# Antibody design against a Bacillaceae carbonate dehydratase

Target, carbonate dehydratase: MKRKSNSNVPCPFISANPVTSFNPDSIFPTIDRTAFISPFASVIGDVKIHENVFVAPSASIRADEGTPFSIGTNTNIQDGVILHGLLNQYVSVDNAIYSIFIGNEVSIAHGAIIHGPCYIGDDCFVSFKSLVFNASVGSGTYISYNATVTNGVKIASNRFVPPVMK

Starting Fv, with heavy (HC) and light (LC) chains each numbered sequentially: VH: EVQLVESGGGLVQPGGSLRLSCAASGFTYDDYTTHWVRQAPGKGLEWVAYIYPSDGTTSYADSVKGRFTISADTSKNTAYLQMNSLRAEDTAVYYCARRDHVTINEPPKDYWGQGTLVTVSS VL: DIQMTQSPSSLSASVGDRVTITCRASQSIYSYLAWYQQKPGKAPKLLIYSASYLGSGVPSRFSGSGSGTDFTLTISSLQPEDFATYYCQQTYSFPWTFGQGTKVEIK

Predicted complex (target, then binder):
């Protein structure tokens, strides 16, 4: 029998990943107590959510294939954002392995898709409906709405990526 | 081809100063970290300092904090280690190491110089 | 600071032997561990990163395992070029401390 902690308010779905042949270990997210996970958001699997992170309603953060994810301090993830990663593909960040690495002070705007393997450095802005996949985005970079950043591209720090740029 | 070359080592009296340089050539990727690692004669490796030029982040081993300063001049592809208030225990071969900050679906690209000797003796 | 303790300090082995070196952290470093090889008069070379992933150009006879506090470097069949000193390094938190090293010598 399920009990509501805040009656009349839906809860986020926070769960370990399911056991599969390619993910034999079930790992529960690690979420800092200062983070806010909104109702209708989901967080599944080996996801590290650091201090003061905000996850808006209907965001989906699912580390059940490519894993792990790291989401840095003070980052916000807006409504309808999707985080998922390809199996057996990764970025190495200072010798550590991630499917998705998102730094500190990042803003990921509504409906963006962040699909690992990818790295997003500190202080980046990832605008509406953009895609970051198979790419590295240097710190302080602004990715315009509806941009596609992929194909192994390594974008330097403090850049502007216009719409429809790849 | 790609190279890292340390320079600026030598003999110095206790309390003195030296500046080490780590000059990089042949590199095309510009999002990297630089480390200094030292090895006293007959001893193991000791990590000394780190800089990420992209955001200016630095860190130091406790043994050198307050005396050493790491910096980078990206226009010259050169990192520096300013060493002040030198002590006998700072005597070592100093290596610079350069590492791509991020790699995608491949091992980290890790590059080392041949080292420069610093001797602190009166 | 996180202390890294290697064992043994040295060992003697013959070509073809299986060699195992261990590294213990004073607190959990998860999988933030690298292994380096150093030959006399040369700079260190990265062998293993993230506890178990091979560095660039590293032969498959090298393998790493472990997580948390206990880590192992294994050389499945020792070759003449593998006689060197091996170091572990934690990269979980600054300062990024090295172990004291393990020297592998010809028996």
């Amino acid at each position: 029998m399920k009990r509501k902690s805040n009656s009349n308010v839906p809860c986020p779905f926070i769960s370990a990943n399911p056991v599969t042949s390619f993910n034999p270990d079930s790992i529960f997210p690690t979420i800092d107590r200062t983070a806010f996970i909104s109702p209708f958001a989901s967080v599944i699997g080996d996801v590290k959510i650091h201090e003061n992170v905000f996850v808006a309603p209907s965001a989906s953060i699912r580390a059940d294939e490519g894993t792990p994810f790291s989401i840095g301090t003070n980052t916000n993830i807006q409504d309808g954002v999707i985080l998922h990663g390809l199996l057996n593909q990764y970025v190495s960040v200072d010798n550590a392995i991630y499917s998705i690495f998102i730094g500190n002070e990042v803003s990921i705007a509504h409906g963006a898709i962040i699909h690992g393997p990818c790295y997003i450095g500190d202080d980046c802005f990832v605008s509406f409906k953009s895609l970051v996949f198979n790419a590295s985005v240097g710190s302080g970079t602004y990715i315009s709405y509806n941009a596609t950043v992929t194909n192994g591209v390594k974008i330097a720090s403090n850049r502007f990526v216009p719409p429809v740029m790849k | 081809e790609v190279q890292l070359v340390e320079s600026g080592g030598g003999l110095v009296q206790p309390g003195g100063s030296l500046r080490l340089s780590c000059a990089a050539s042949g590199f095309t990727y510009d999002d990297y970290t630089t480390h200094w690692v030292r090895q006293a004669p007959g001893k193991g490796l000791e990590w000394v300092a780190y800089i990420y030029p992209s955001d200016g982040t630095t860190s130091y081993a406790d043994s050198v904090k307050g005396r050493f300063t790491i910096s980078a001049d990206t226009s010259k592809n050169t990192a520096y280690l300013q060493m002040n208030s030198l002590r006998a225990e700072d005597t070592a071969v100093y290596y610079c190491a350069r590492r791509d900050h991020v790699t995608i679906n491949e091992p980290p690209k890790d590059y080392w110089g041949q080292g420069t000797l610093v001797t602190v003796s009166s | 600071d996180i202390q890294m303790t290697q064992s043994p300090s040295s060992l003697s082995a013959s070509v073809g032997d299986r060699v195992t070196i261990t590294c213990r952290a004073s607190q959990s470093i998860y999988s933030y561990l690298a292994w380096y090889q150093q030959k006399p008069g040369k700079a260190p070379k990265l062998l293993i990163y993230s506890a178990s992933y091979l560095g660039s150009g590293v032969p498959s006879r090298f393998s790493g395992s472990g997580s948390g506090t206990d880590f192992t470097l294994t050389i499945s069949s020792l070759q003449p070029e593998d006689f060197a000193t091996y170091y572990c390094q934690q990269t979980y938190s600054f300062p990024w401390t090295f172990g004291q090293g393990t020297k592998v010598e010809i028996k």

All structures and binding outcomes here are computational predictions, and none has been measured.

## The heavy-chain loops and their light-chain neighbours

Would passing over HC His101→Tyr mean missing a better binder?

Yes, it is predicted to bind better, and it becomes the best design so far. In CDR-H3, the histidine hydrogen-bonds to target Asp94 and Tyr119. Tyrosine gives up those bonds but keeps the backbone pairing with Asp94, and its packing extends from Tyr119 to Val93 and Asp94. HC Tyr50 also settles against target Asp94, while HC Pro108 eases away from target Asn95. A larger, less polar ring seems to suit this patch.

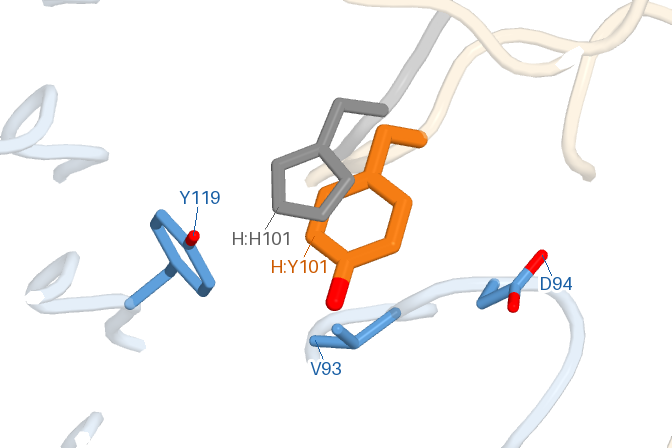
HC His101→Tyr, with the old side chain in gray, the new one in orange, and target Val93, Asp94 and Tyr119 in blue. Dashes in these pictures mark polar contacts in a single prediction; the text goes by what most predictions agree on, which may be fewer bonds.

Would HC Tyr29→Asp, HC Arg99→His and LC Ser50→Phe together compromise the hold on the target?

Unlikely; the predicted hold tightens, and all three join HC Tyr101 in the best design so far. In CDR-H1, HC Asp29 turns a glancing contact with target Lys154 into a salt bridge. In CDR-H3, HC His99 hydrogen-bonds to target Asn95, which arginine only brushes. In CDR-L2, LC Phe50 covers target Ala96 as well as Ile97. LC Tyr49 loses a hydrogen bond to target Tyr90. Each replacement plausibly helps, but their contributions cannot be separated.

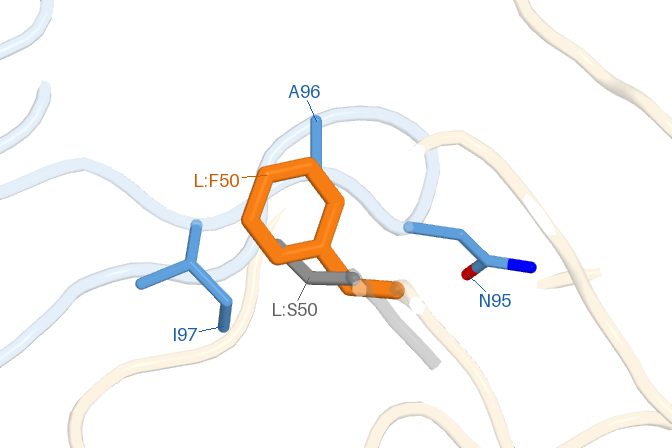
LC Ser50→Phe beside target Asn95, Ala96 and Ile97.

How does HC Ser54→Thr compare in affinity with the best design so far?

The predictions match closely, so serine stays. This CDR-H2 serine has no lasting contact with the target, and threonine, larger by a methyl group, only grazes target Ser139. The position appears too peripheral for so small a change to matter.

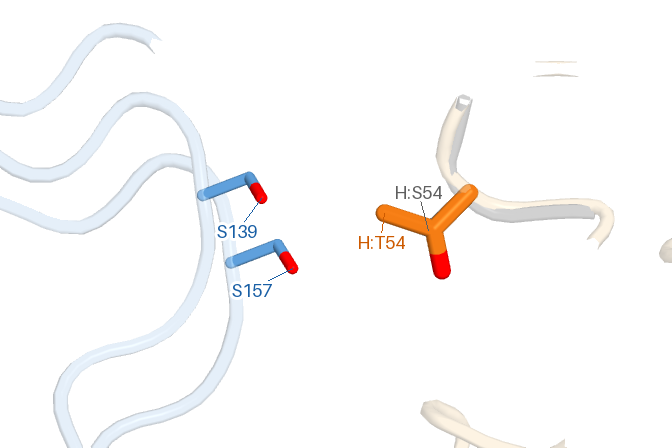
HC Ser54→Thr with target Ser139 and Ser157.

Is a design with HC Asp31→Ile, HC Tyr50→Asn and HC Thr103→His predicted to be an improvement?

No, it is a large step backward and is set aside. HC Ile31 gives CDR-H1 a new contact with target Gly138, and HC His103 preserves the backbone bond to target Ser92. In CDR-H2, however, the shorter HC Asn50 loses tyrosine's hydrogen bond and packing with target Asp94. CDR-H3 also sheds contacts with target Val93, Asn95 and Gly152. Removing the tyrosine is a plausible cause, though it is not tested alone.

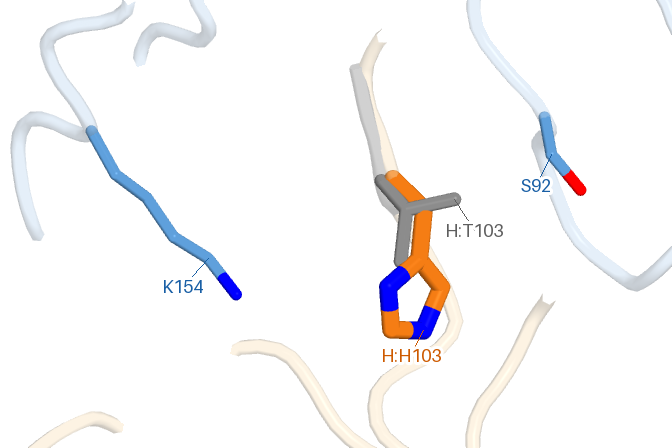
HC Thr103→His with target Ser92 and Lys154.

## CDR-H3 and the surface around target Val91 and Tyr119

If we skip the combination of HC Val102→Tyr, HC Thr103→Leu and LC Tyr49→Met, do we miss a better binder?

No, drop it; predicted binding declines sharply. In the best design so far, HC Val102 rests on target Tyr119 and bonds through its backbone to Lys154, HC Thr103 pairs with the backbone of target Ser92, and the framework residue LC Tyr49 lies against target Asn95 and Ile97. The new design cannot be placed reliably on the target, so contacts cannot explain the decline.

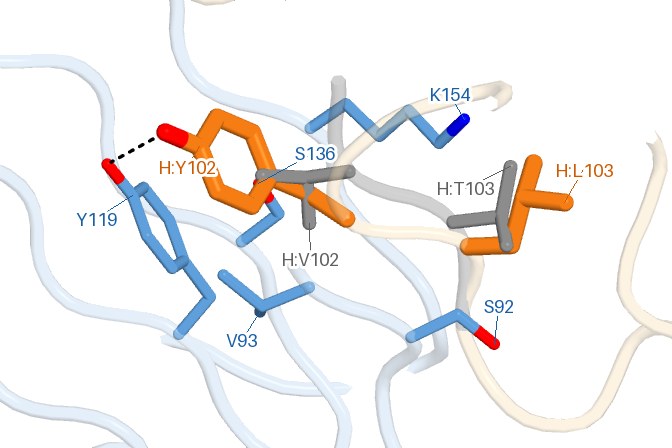
HC Val102→Tyr and HC Thr103→Leu among target Ser92, Val93, Tyr119, Ser136 and Lys154.

Is HC Ile104→Trp likely to loosen the antibody's grip?

Yes, the modelled grip is far weaker, and isoleucine stays. It nestles among target Val91, Pro117, Ala135, Ser136 and Gly152, whereas tryptophan keeps only Val91 and Gly152. HC Val102 also loses its backbone bond to target Lys154. The broad indole ring is probably too bulky for this largely nonpolar hollow and shifts the neighbouring backbone.

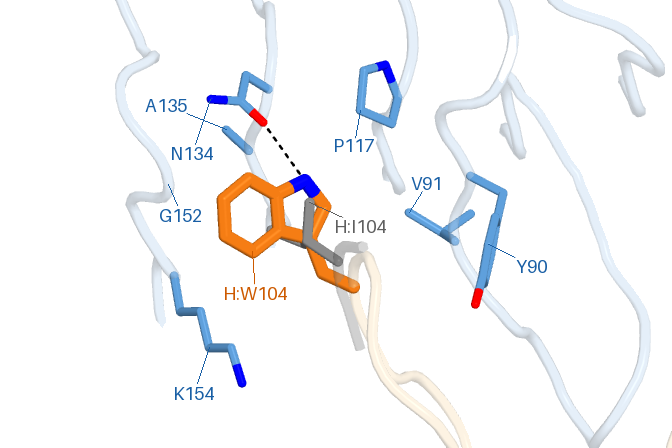
HC Ile104→Trp with target Val91, Pro117, Ala135 and Gly152.

Where does HC Asp100→Glu stand in affinity against the best design so far?

It is predicted to be about level and is not adopted. Aspartate at this CDR-H3 position skims target Asn95, and the longer glutamate skims Lys154 as well. The charge is unchanged and no salt bridge forms, which may be why the extra reach adds little.

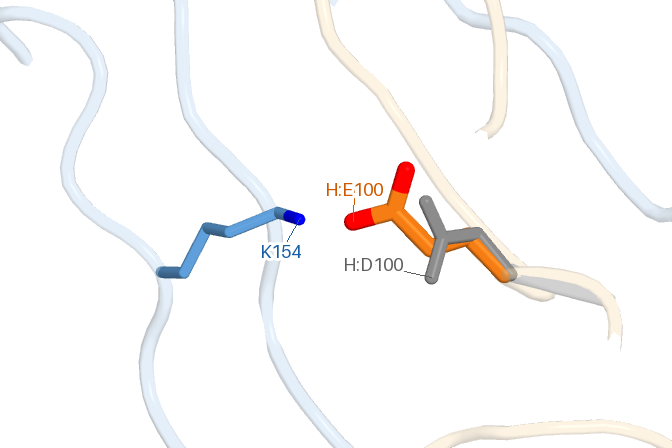
HC Asp100→Glu near target Lys154.

Should we expect an improvement from HC Tyr50→Arg, HC Tyr101→Asp and LC Phe50→Leu?

No, the prediction is much worse, and none is kept. The design removes aromatic rings from target Asp94 (HC Tyr50), from Val93, Asp94 and Tyr119 (HC Tyr101), and from Ala96 and Ile97 (LC Phe50). HC Asp101 might also repel target Asp94. With no dependable model of the new complex, these explanations remain conjecture.

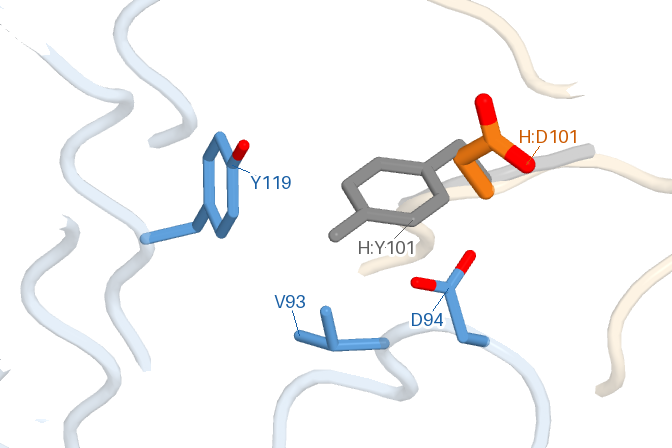
HC Tyr101→Asp with target Val93, Asp94 and Tyr119.

## CDR-H3 beside target Gln89, Tyr90 and Pro117

Would leaving out a design with HC Asn105→Ser, LC Tyr49→Asn and LC Phe50→Tyr cost us a better binder?

No, leave it out; computed binding falls steeply. HC Ser105 retains the hydrogen bonds to the backbone of target Tyr90 but loses asparagine's bond and packing with Gln89. LC Asn49 gives up target Asn95 and Ile97, and LC Tyr50 keeps Ile97 but not Ala96. The bond from HC His99 to target Asn95 disappears too. HC Asp55 no longer sits close to the like-charged target Asp122, but any relief seems outweighed by these scattered losses.

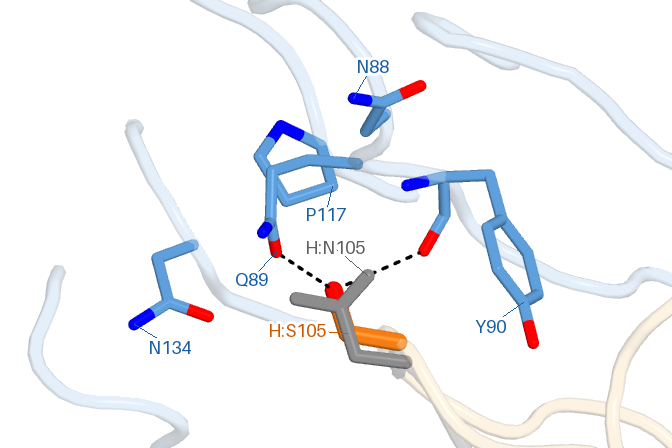
HC Asn105→Ser with target Asn88, Gln89, Tyr90, Pro117 and Asn134.

Would HC Glu106→Phe weaken the hold on the target?

Unlikely; the predicted hold is about the same, so glutamate remains. Either side chain makes only faint contact with target Tyr90, suggesting that the ring finds little to lie against. HC Asp31 gains packing and a salt bridge with target Lys154, and the contacts do not explain why this brings no benefit.

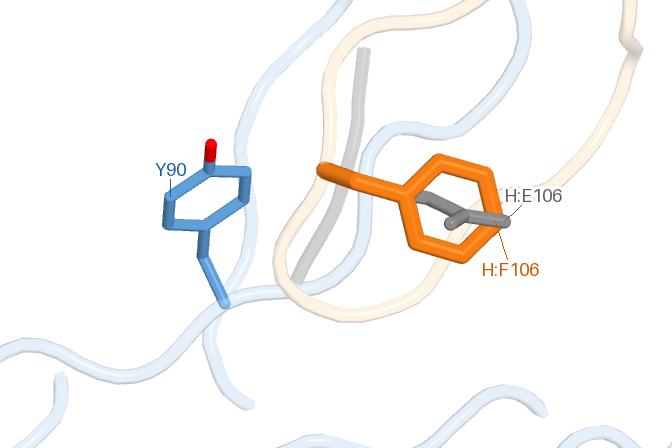
HC Glu106→Phe beside target Tyr90.

How does the affinity of HC Ile104→Pro measure up to the best design so far?

It is predicted to fall far short and is discarded. Proline still meets target Val91, Pro117 and Ala135 and adds Asn134, but it loses Ser136 and Gly152. HC His99 also loses its bond to target Asn95. Proline's short ring and constrained backbone may both contribute. Together with the tryptophan result, this suggests that the hollow needs a particular shape as well as nonpolar character.

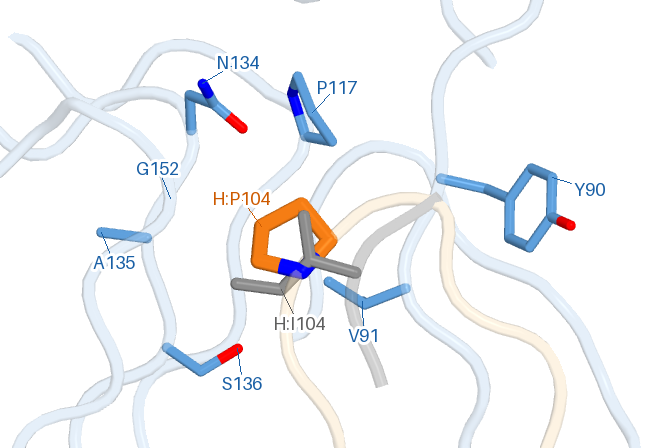
HC Ile104→Pro among target Val91, Pro117, Asn134, Ala135, Ser136 and Gly152.

Are HC Thr103→Ser, HC Pro107→Glu and HC Pro108→Ile together predicted to improve binding?

No, they are a step backward and are not carried on. HC Ser103 keeps the backbone bond to target Ser92, and HC Glu107, like proline, only brushes target Tyr90. HC Ile108 sits more firmly against target Ser92 and Asn95, but HC Ile104 slips off target Gly152. Removing both prolines may make the loop too flexible, although no single replacement can be blamed.

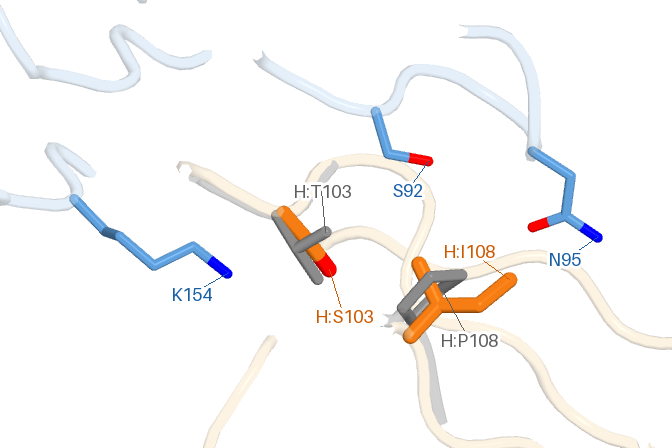
HC Thr103→Ser and HC Pro108→Ile with target Ser92, Asn95 and Lys154.

Suppose we drop the design with HC Thr103→Met, HC Asn105→Tyr and HC Pro108→His. Do we lose a better binder?

No, it can go; it is expected to bind far more weakly. HC Tyr105 still bonds to target Gln89 and adds packing with Pro117 and Asn134, but the bonds to the backbone of target Tyr90 vanish. HC Met103 keeps its backbone pairing with target Ser92, and HC His108 leans on that serine. HC Ile104 loses target Pro117 and Gly152. The tyrosine may crowd its neighbour, though the other replacements could share responsibility.

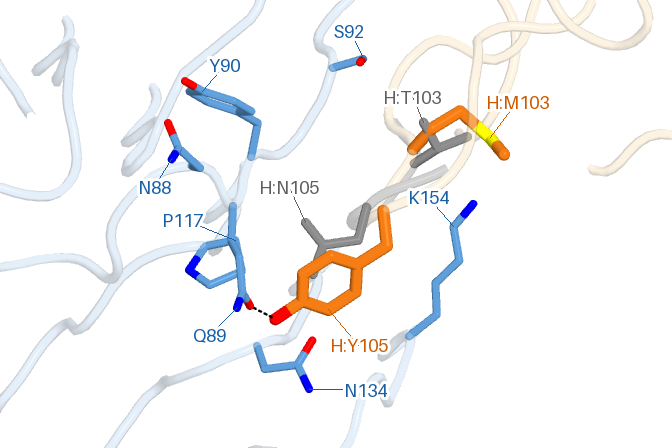
HC Asn105→Tyr and HC Thr103→Met with target Gln89, Tyr90, Ser92, Pro117 and Asn134.

## Around target Asp94

Is HC Tyr101→Phe likely to compromise binding?

No, modelled binding hardly changes, and tyrosine is retained. Phenylalanine reproduces the packing against target Val93, Asp94 and Tyr119, along with the backbone bond to Asp94. The hydroxyl therefore looks dispensable, and the earlier gain over histidine probably comes from the six-membered ring.

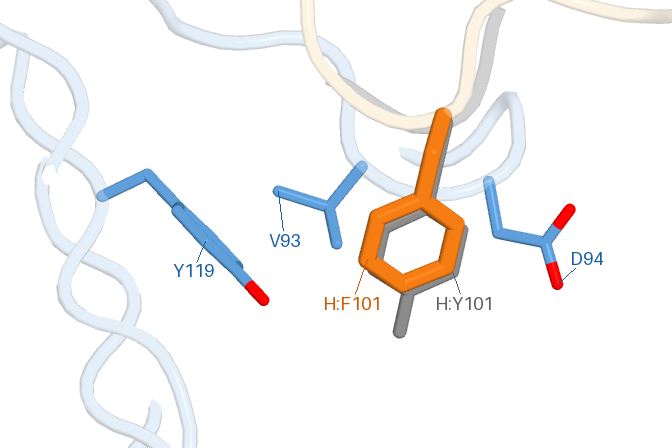
HC Tyr101→Phe beside target Val93, Asp94 and Tyr119.

How does HC Thr33→Asp compare with the best design so far in affinity?

Its predicted affinity is far lower, so threonine stays. This CDR-H1 residue sits at the edge of contact with target Asp94, and aspartate there brings negative charges close together. HC Tyr50 loses its bond and packing with target Asp94, and HC His99 loses its bond to target Asn95. Repulsion probably unsettles the contacts around this target loop.

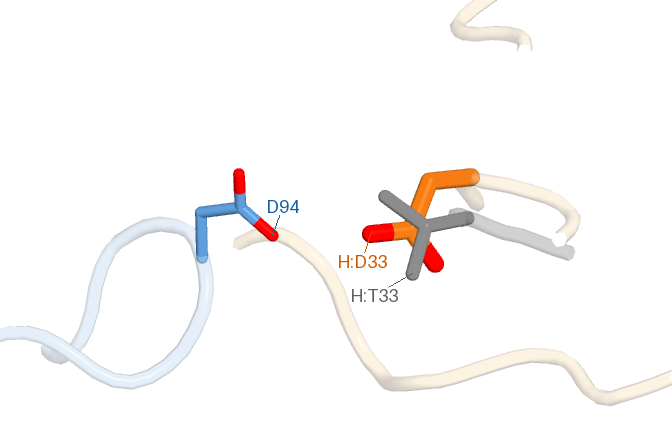
HC Thr33→Asp next to target Asp94.

## The whole interface

The best design overall carries HC Tyr29→Asp, HC Arg99→His, HC His101→Tyr and LC Ser50→Phe. It is predicted to bind far better than the starting antibody, and its interface is modelled with confidence.

Final sequence: VH: EVQLVESGGGLVQPGGSLRLSCAASGFTDDDYTTHWVRQAPGKGLEWVAYIYPSDGTTSYADSVKGRFTISADTSKNTAYLQMNSLRAEDTAVYYCARHDYVTINEPPKDYWGQGTLVTVSS VL: DIQMTQSPSSLSASVGDRVTITCRASQSIYSYLAWYQQKPGKAPKLLIYFASYLGSGVPSRFSGSGSGTDFTLTISSLQPEDFATYYCQQTYSFPWTFGQGTKVEIK

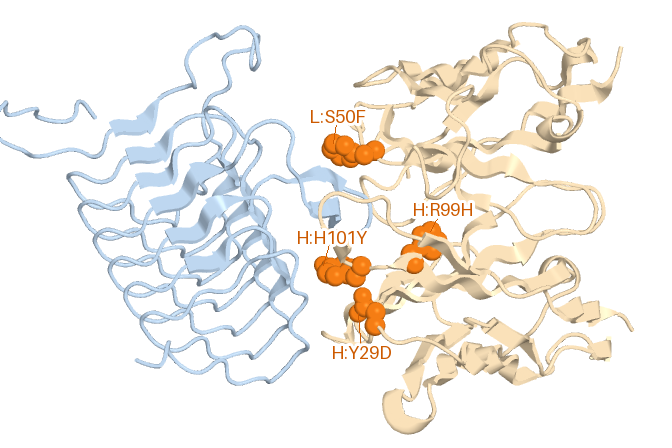
The final complex, with the target in pale blue, the antibody in pale orange and the side chains that differ from the start as orange spheres.

The predictions favor a CDR-H3 whose backbone pairs with target Tyr90, Ser92 and Asp94. The clearest side-chain preferences are tyrosine or phenylalanine at HC 101 and isoleucine at HC 104.

Evidence from combined replacements is less direct. It favors an acid at HC 29 facing target Lys154, and hydrogen-bonding partners for target Asp94, Asn95 and Gln89, supplied by HC Tyr50, HC His99 and HC Asn105 respectively. It also favors aromatic cover from LC Tyr49 and LC Phe50 over target Asn95 to Ile97. HC 54, 100 and 106 tolerate the replacements tried.

The predictions argue against tryptophan or proline at HC 104 and against a negative charge beside target Asp94. More tentatively, they discourage stripping aromatic rings from the interface or removing the prolines at HC 107 and 108.